A phenylalanine on a strand, with a histidine and a proline in the loop just beyond it, is the landmark of this binding site. The target is a YbaK/aminoacyl-tRNA synthetase-associated domain-containing protein from a Patescibacteria bacterium, and the binder is a 63-residue minibinder.

Target sequence: MSKQHRDTILHMVRERNLPHKHDVHEPVRTSQEASDLRGVSMSSGAKAIVVRGKKSKESWLVVIPADRKVDMKTIQQVVGEKLSFHPDVENEFDCEPGSVPPFGSVLGLQTYADNNLEDTLNFNIGLRTDSLQISKTDYLSLETPILGNFSINL

Starting binder: MTDEELREFAAEQLDQWEDFGGNKEKFFQFVYGIFQLQYPFVPEESYRERLRKILFKLIKEIQ

Predicted starting complex, target first:
Amino acid sequence: MSKQHRDTILHMVRERNLPHKHDVHEPVRTSQEASDLRGVSMSSGAKAIVVRGKKSKESWLVVIPADRKVDMKTIQQVVGEKLSFHPDVENEFDCEPGSVPPFGSVLGLQTYADNNLEDTLNFNIGLRTDSLQISKTDYLSLETPILGNFSINL
Amino acid sequence: MTDEELREFAAEQLDQWEDFGGNKEKFFQFVYGIFQLQYPFVPEESYRERLRKILFKLIKEIQ
Repeated sequence: MSKQHRDTILHMVRERNLPHKHDVHEPVRTSQEASDLRGVSMSSGAKAIVVRGKKSKESWLVVIPADRKVDMKTIQQVVGEKLSFHPDVENEFDCEPGSVPPFGSVLGLQTYADNNLEDTLNFNIGLRTDSLQISKTDYLSLETPILGNFSINL
Repeated sequence: MTDEELREFAAEQLDQWEDFGGNKEKFFQFVYGIFQLQYPFVPEESYRERLRKILFKLIKEIQ
């Protein structure tokens, strides 16, 4: 599994002296396991999901609160083509499922981030064993995503 | 979730079935992974087998 994404993200945060918390822990596979292990609400989790254009085969990263689901209709409207969930994220982007970091710039992808992300974010950084907590403000300064309403309440 | 809601979710993924070379189990693993990402609150164990049965039935229907 890739350590490169983790190391790149940690470098970005440390070089700018941003307040952050890096936790190394047992592997998590679900949003519920992650929130339980971190001791935070699921709503503070940022989950990152790779989508792919059915025509172009280009990929994009969608970042939403972990307790919501992607609004595919809205993302398709903004991107301008029909989309599917990427079928091979682990091999193409060297990430475990559920551990994709919310940094499309690290993956070579444009990021679309949900306006409903909370002020403090918790997420995996490429590995199921590594979590990072940073403020939403600092996340946005690092990634500069396209913002919009890209999630639906469950 | 009802079986109808699970069926609707599974049906949305069917246009990707051809990308999996006839490997139903590999396709199911993909579909279930997406299900887990989209629906974080559902009980994991009971939904896995319900979704598997629904998906395999849908694959049969399109062949």

All structures and binding effects described here are predicted by computation, not measured in a laboratory. Every swap is made in the binder, and each round is judged against the best design so far.

## Round 1

Binder Gln13, in the first helix, only grazes target Phe85. What does p.Gln13Trp do?

It is predicted to weaken binding greatly, and the starting design stays. No reliable bound structure emerges, so contacts cannot explain the loss.

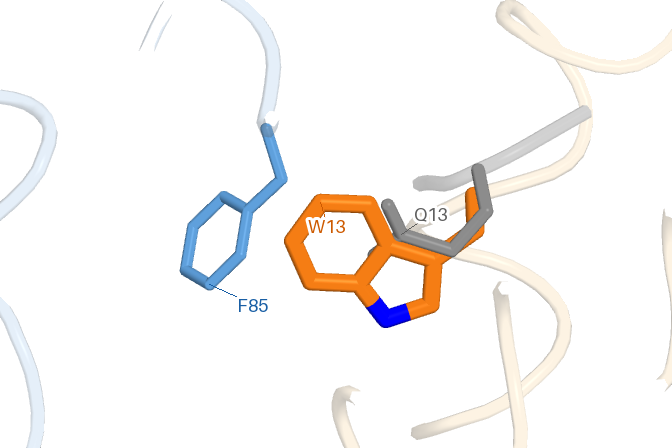
The p.Gln13Trp swap near target Phe85, with the old side chain gray, the new one orange and target residues blue. Each close-up shows one of several predicted models, with close polar atoms joined by dashes; the discussion ignores those that don't recur across predictions.

## Round 2

In the second helix, binder Phe30 rests against target Phe85 and Pro87. How does p.Phe30Trp fare?

It scores above the starting design and is kept. Trp30 retains that packing, extends it to target His86 and hydrogen bonds to the His86 backbone. Its broader ring and NH donor probably both suit this patch.

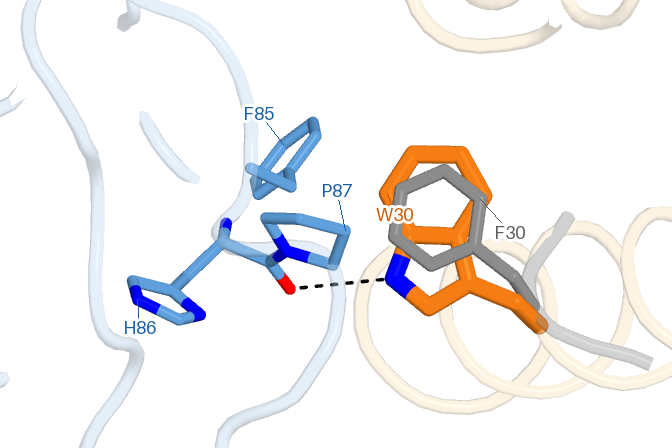
The p.Phe30Trp swap with target Phe85, His86 and Pro87.

## Round 3

In the binder's loop, Pro40 touches target Met42, Asp67 and Leu154, while Val42 has no lasting contact. What follows from p.Pro40Gln with p.Val42Phe?

Predicted affinity is far lower, and both are dropped. Gln40 hydrogen bonds to target Ser31 but packs only against Met42, and binder Phe42 finds no steady partner. Binder Gln16 and Tyr39 also lose hydrogen bonds. The loop may shift, though neither swap can be blamed alone.

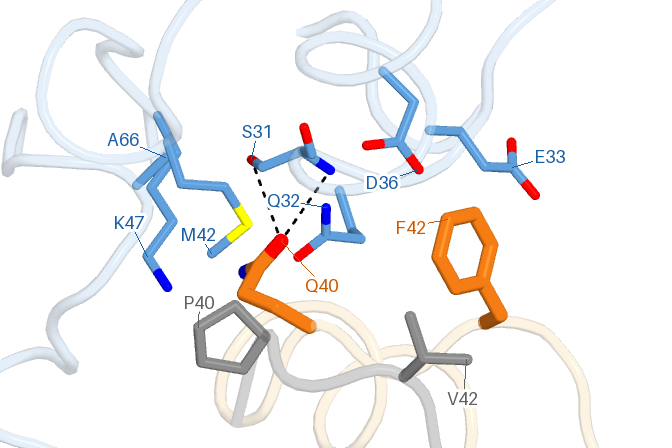
The p.Pro40Gln and p.Val42Phe swaps near target Ser31 and Met42.

## Round 4

Binder Leu37 lies against target Ile49, and its backbone hydrogen bonds to target Lys47. What is the effect of p.Leu37Arg?

The variant scores far below the best design so far and is discarded. Its placement on the target is too uncertain to show why this version of the binder takes arginine so poorly.

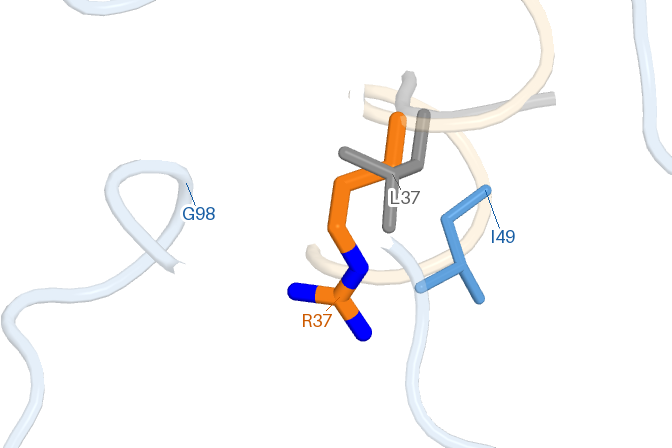
The p.Leu37Arg swap with target Ile49 and Gly98.

## Round 5

Binder Asp19, in the first helix, forms a salt bridge with target Arg52 and touches Pro87. Does p.Asp19Glu matter?

It is predicted to strengthen binding and carries forward. Glu19 keeps the same partners, while binder Gln16 trades its hydrogen bond to the target Phe85 backbone for one to Arg52. The longer acid may meet the arginine at a more comfortable angle.

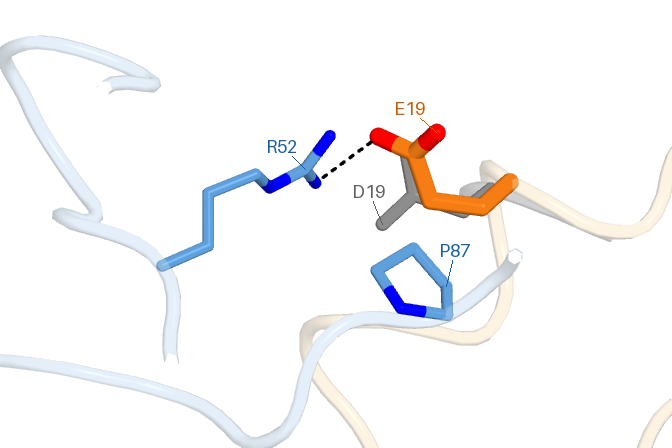
The p.Asp19Glu swap with target Arg52 and Pro87.

## Round 6

Binder Ile34, in the second helix, leans on target Phe85. What comes of p.Ile34Tyr?

Predicted affinity is about the same, so the swap is not adopted. Tyr34 still meets Phe85 and adds a hydrogen bond to the target His86 backbone, and binder Gln13 settles against Phe85. The new bond may only repay the cost of displacing water.

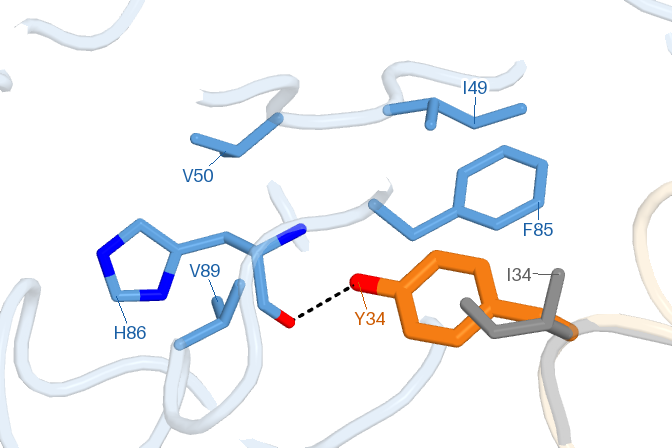
The p.Ile34Tyr swap near target Ile49, Phe85 and His86.

## Round 7

Binder Phe20 touches target Pro87, and binder Leu37 touches target Ile49. How do p.Phe20Met and p.Leu37Ser perform together?

They are predicted to weaken binding sharply and are dropped. Met20 still reaches Pro87, while Ser37 keeps the backbone bond but loses Ile49. Binder Glu19 gains a salt bridge to target Lys57, but binder Gln16 loses hydrogen bonds. Reduced nonpolar packing is a plausible cause, and either swap could contribute.

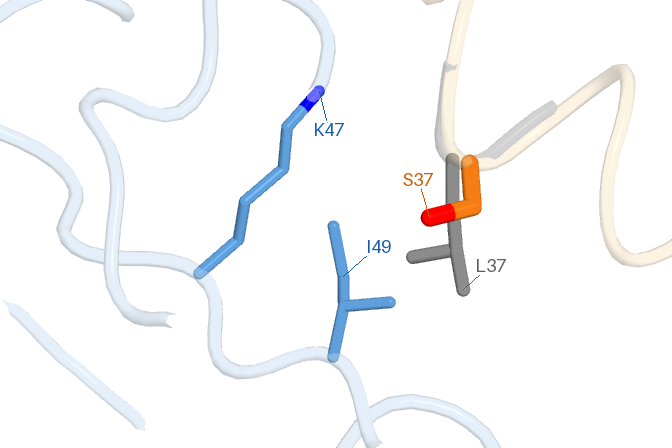
The p.Leu37Ser swap with target Lys47 and Ile49.

## Round 8

Binder Trp30 spans target Phe85, His86 and Pro87 and bonds to the His86 backbone. Where does p.Trp30Tyr land?

It scores below the best design so far, so tryptophan stays. Tyr30 hydrogen bonds to the Phe85 backbone instead and loses touch with His86. An aromatic donor is apparently not enough without tryptophan's shape.

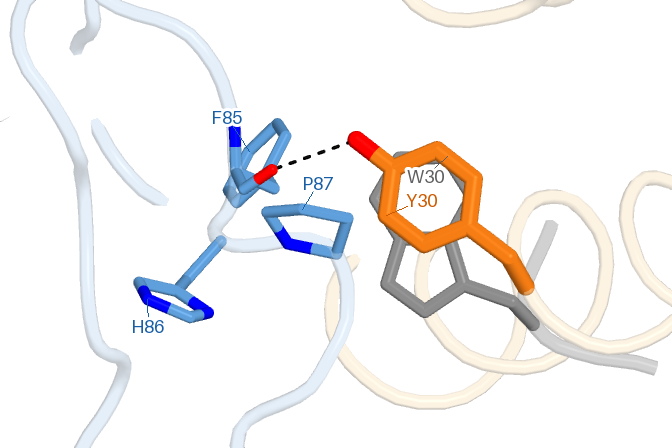
The p.Trp30Tyr swap with target Phe85, His86 and Pro87.

## Round 9

In the binder's second helix, Gly33 has no steady partner and Ile34 contacts target Phe85. What happens with p.Gly33Phe plus p.Ile34Tyr?

Predicted affinity is higher, and both swaps are kept. Phe33 reaches target Pro97 and Gly98, Tyr34 stays on Phe85, and binder Leu37 now packs against target Lys47. Since Tyr34 alone makes little difference in round 6, the gain probably comes from Phe33 covering this target loop, perhaps with help from its new neighbor.

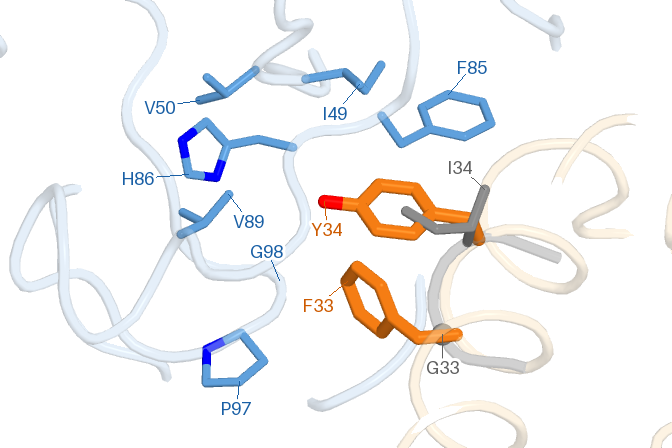
The p.Gly33Phe and p.Ile34Tyr swaps near target Phe85, Pro97 and Gly98.

## Round 10

Binder Gln16 hydrogen bonds to target Arg52 and Ser84, while binder Leu37 sits against target Lys47 and Ile49. What do p.Gln16Leu and p.Leu37Arg do as a pair?

They score about level with the best design so far and are not kept. Leu16 retains only packing against Ser84. Arg37 loses Ile49, stays with Lys47 and hydrogen bonds to the target Ala48 backbone. The contrast with round 4 suggests that arginine's effect depends on the surrounding binder residues.

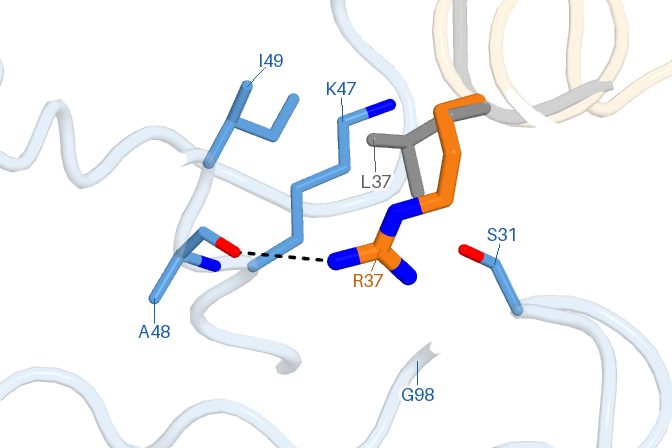
The p.Leu37Arg swap near target Lys47, Ala48 and Ile49.

## Round 11

Binder Tyr34 rests on target Phe85. How does the design respond to p.Tyr34Glu?

The swap is predicted to weaken binding and is set aside. Glu34 still touches Phe85, and binder Phe9 joins it there. The likely cost is placing a charge against a nonpolar ring, where uncharged isoleucine and tyrosine are both accommodated.

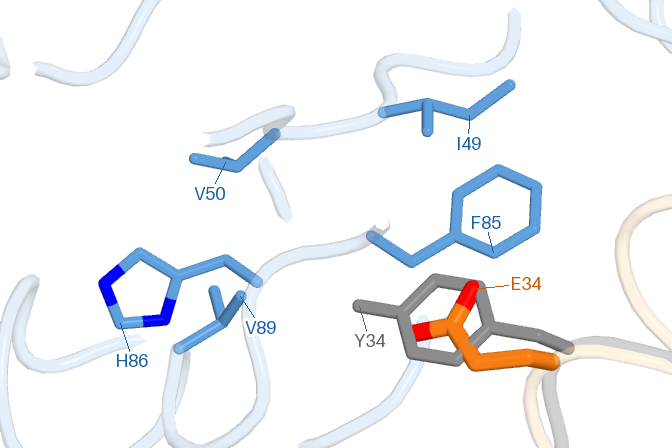
The p.Tyr34Glu swap near target Ile49, Phe85 and Val89.

## Round 12

Binder Leu37 packs against target Lys47 and Ile49, and binder Pro40 against target Met42, Asp67 and Leu154. What results from p.Leu37Gln with p.Pro40Leu?

Predicted affinity is lower, and neither is kept. Gln37 holds only the backbone bond to Lys47. Leu40 keeps proline's partners, but binder Tyr39 and Phe41 lose packing. Both a looser fit at position 37 and a reshaped loop could be responsible.

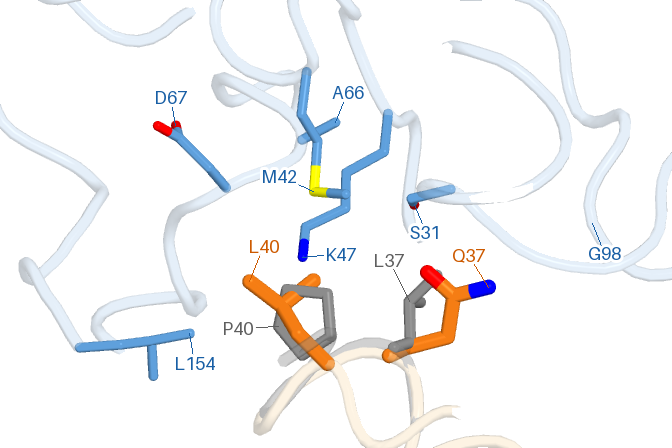
The p.Leu37Gln and p.Pro40Leu swaps near target Met42, Lys47, Asp67 and Leu154.

## Round 13

With binder Leu37 still against target Lys47 and Ile49, what does p.Leu37Met change?

Predicted affinity is essentially unchanged, and leucine stays. Met37 reproduces both the packing and the backbone bond, suggesting that another nonpolar side chain of similar size can do the job.

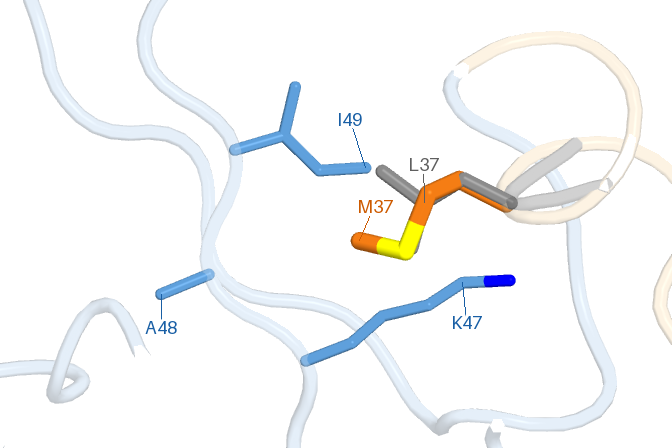
The p.Leu37Met swap with target Lys47, Ala48 and Ile49.

## Round 14

Binder Gln16, in the first helix, touches target Ser84 and hydrogen bonds to it and to Arg52. How does p.Gln16Met compare?

It scores about the same and is not adopted. Met16 gives up the hydrogen bonds and lies against target Ser84 and Pro87. Either the added packing compensates, or those bonds are worth little.

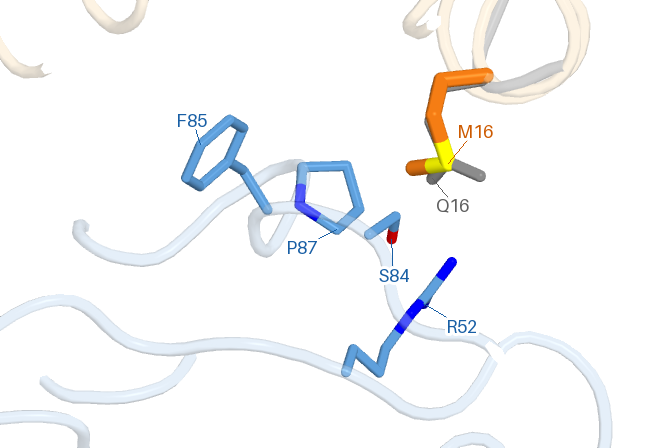
The p.Gln16Met swap near target Arg52, Ser84 and Pro87.

## Round 15

Binder Gln16 therefore still bonds to target Arg52 and Ser84. What about p.Gln16Leu alone?

Predicted binding holds steady, and glutamine remains. Leu16 contacts only Ser84, so the hydrogen bonds seem to add little net benefit. This also implies that Arg37 is roughly neutral in round 10.

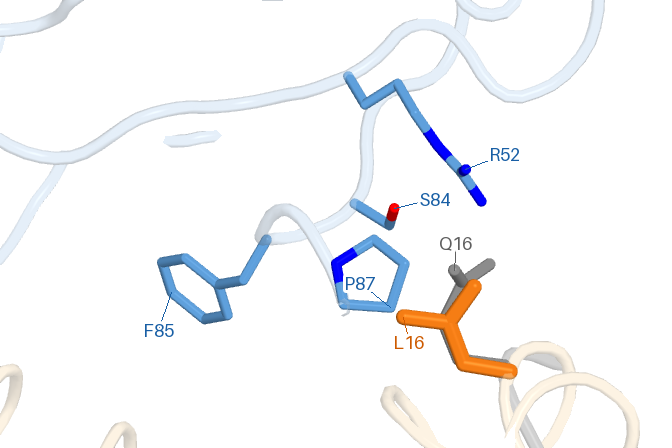
The p.Gln16Leu swap near target Arg52 and Ser84.

## Round 16

Binder Trp30 covers target Phe85, His86 and Pro87. What is the verdict on p.Trp30Leu?

It scores below the best design so far and is dropped. Leu30 reaches only Pro87, although binder Tyr34 picks up packing and a backbone bond at His86. As with phenylalanine and tyrosine at position 30, the smaller side chain probably covers too little of this patch.

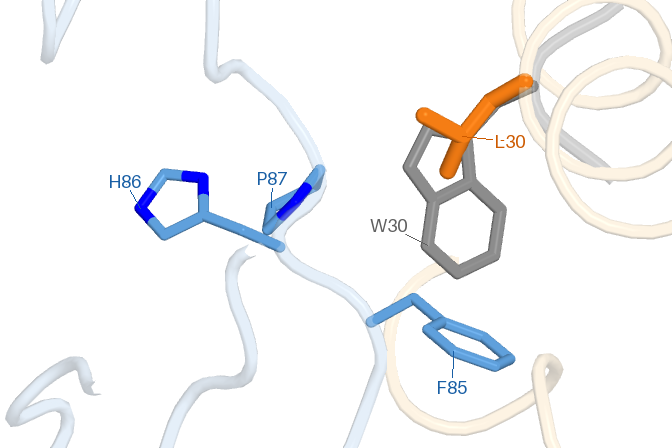
The p.Trp30Leu swap with target Phe85, His86 and Pro87.

## Round 17

At the end of the second helix, binder Gln38 sits among target Lys69, Val70 and Phe85 and hydrogen bonds to the Val70 backbone. Does p.Gln38Asn make a difference?

It is predicted to weaken binding, so glutamine stays. Asn38 keeps the hydrogen bond and the Lys69 contact but no longer packs against Val70 or Phe85. The shorter amide apparently cannot both bond and fill the space.

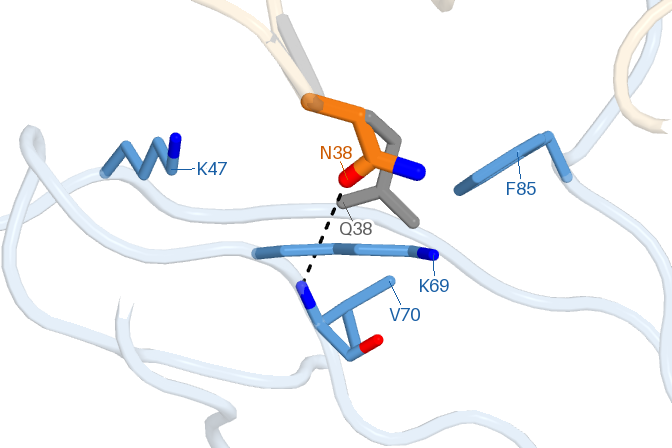
The p.Gln38Asn swap near target Lys69, Val70 and Phe85.

## Round 18

Binder Tyr34 meets target Phe85, and binder Pro40 meets target Met42, Asp67 and Leu154. How does p.Tyr34Phe fare alongside p.Pro40Trp?

Predicted affinity is much lower, and the pair is discarded. The complex cannot be modelled reliably, leaving the cause open. A bulky ring in place of proline might distort the loop, but neither swap is tested alone.

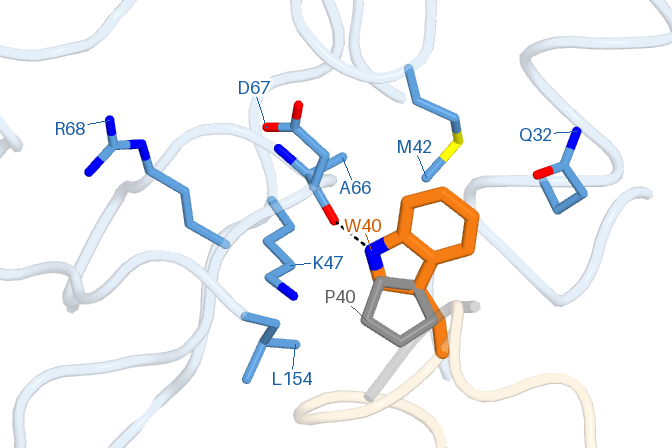
The p.Pro40Trp swap near target Met42, Asp67 and Leu154.

## Round 19

Binder Asp15 forms a salt bridge with target Lys54, and binder Gln38 bonds to the target Val70 backbone. What do p.Asp15Tyr and p.Gln38Ser bring?

They score far below the best design so far and are dropped. Tyr15 lies against target Lys54 and Ser84 without the salt bridge, and Ser38 only brushes the target. Shortening position 38 probably hurts, as in round 17, though the lost charge pair may too.

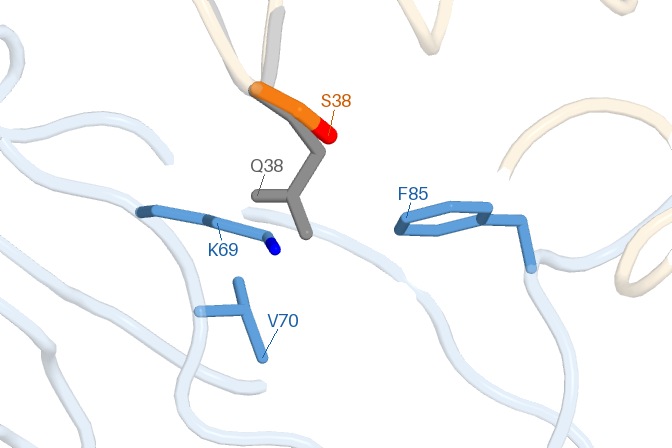
The p.Gln38Ser swap with target Lys69, Val70 and Phe85.

## The final design

The best design overall comes from round 9 and carries p.Asp19Glu, p.Phe30Trp, p.Gly33Phe and p.Ile34Tyr. Its predicted affinity is far higher than that of the starting binder, and its interface is modelled with confidence.

Final sequence: MTDEELREFAAEQLDQWEEFGGNKEKFFQWVYFYFQLQYPFVPEESYRERLRKILFKLIKEIQ

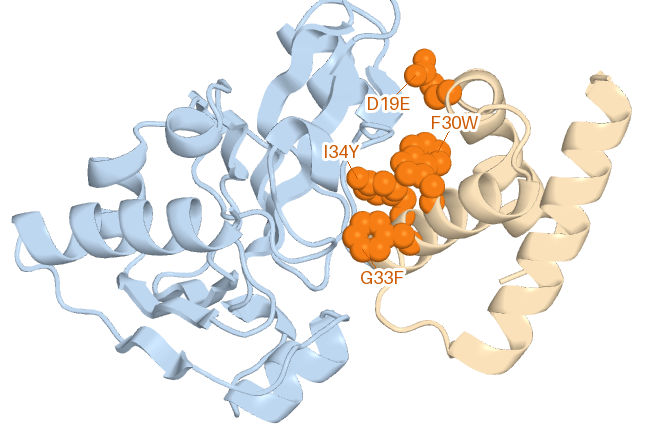
The final complex, with the target pale blue, the binder pale orange and the changed side chains as orange spheres.

## What this target wants

The predictions favor a second helix that covers target Phe85 and the nearby loops. Tryptophan is the best residue tried at binder position 30, combining broad packing with a backbone hydrogen bond. Phenylalanine at 33, kept alongside tyrosine at 34, extends the interface to target Pro97 and Gly98. Leucine or methionine suits position 37, and glutamine at 38 has the length to both pack against and bond to target Val70.

On the binder's first helix, glutamate at 19 is favored over aspartate opposite target Arg52, while position 16 accepts glutamine, methionine or leucine. Binder Asp15, Phe20 and Pro40 are prudent to keep, although they are only ever replaced alongside another swap.

The predictions argue against smaller side chains at binder positions 30 and 38, a negative charge at 34 and tryptophan at 13. Polar residues at 37 are risky, with arginine tolerated only in the later design. Extra hydrogen bonds are not enough in themselves: the modelled interface favors those that come with close packing.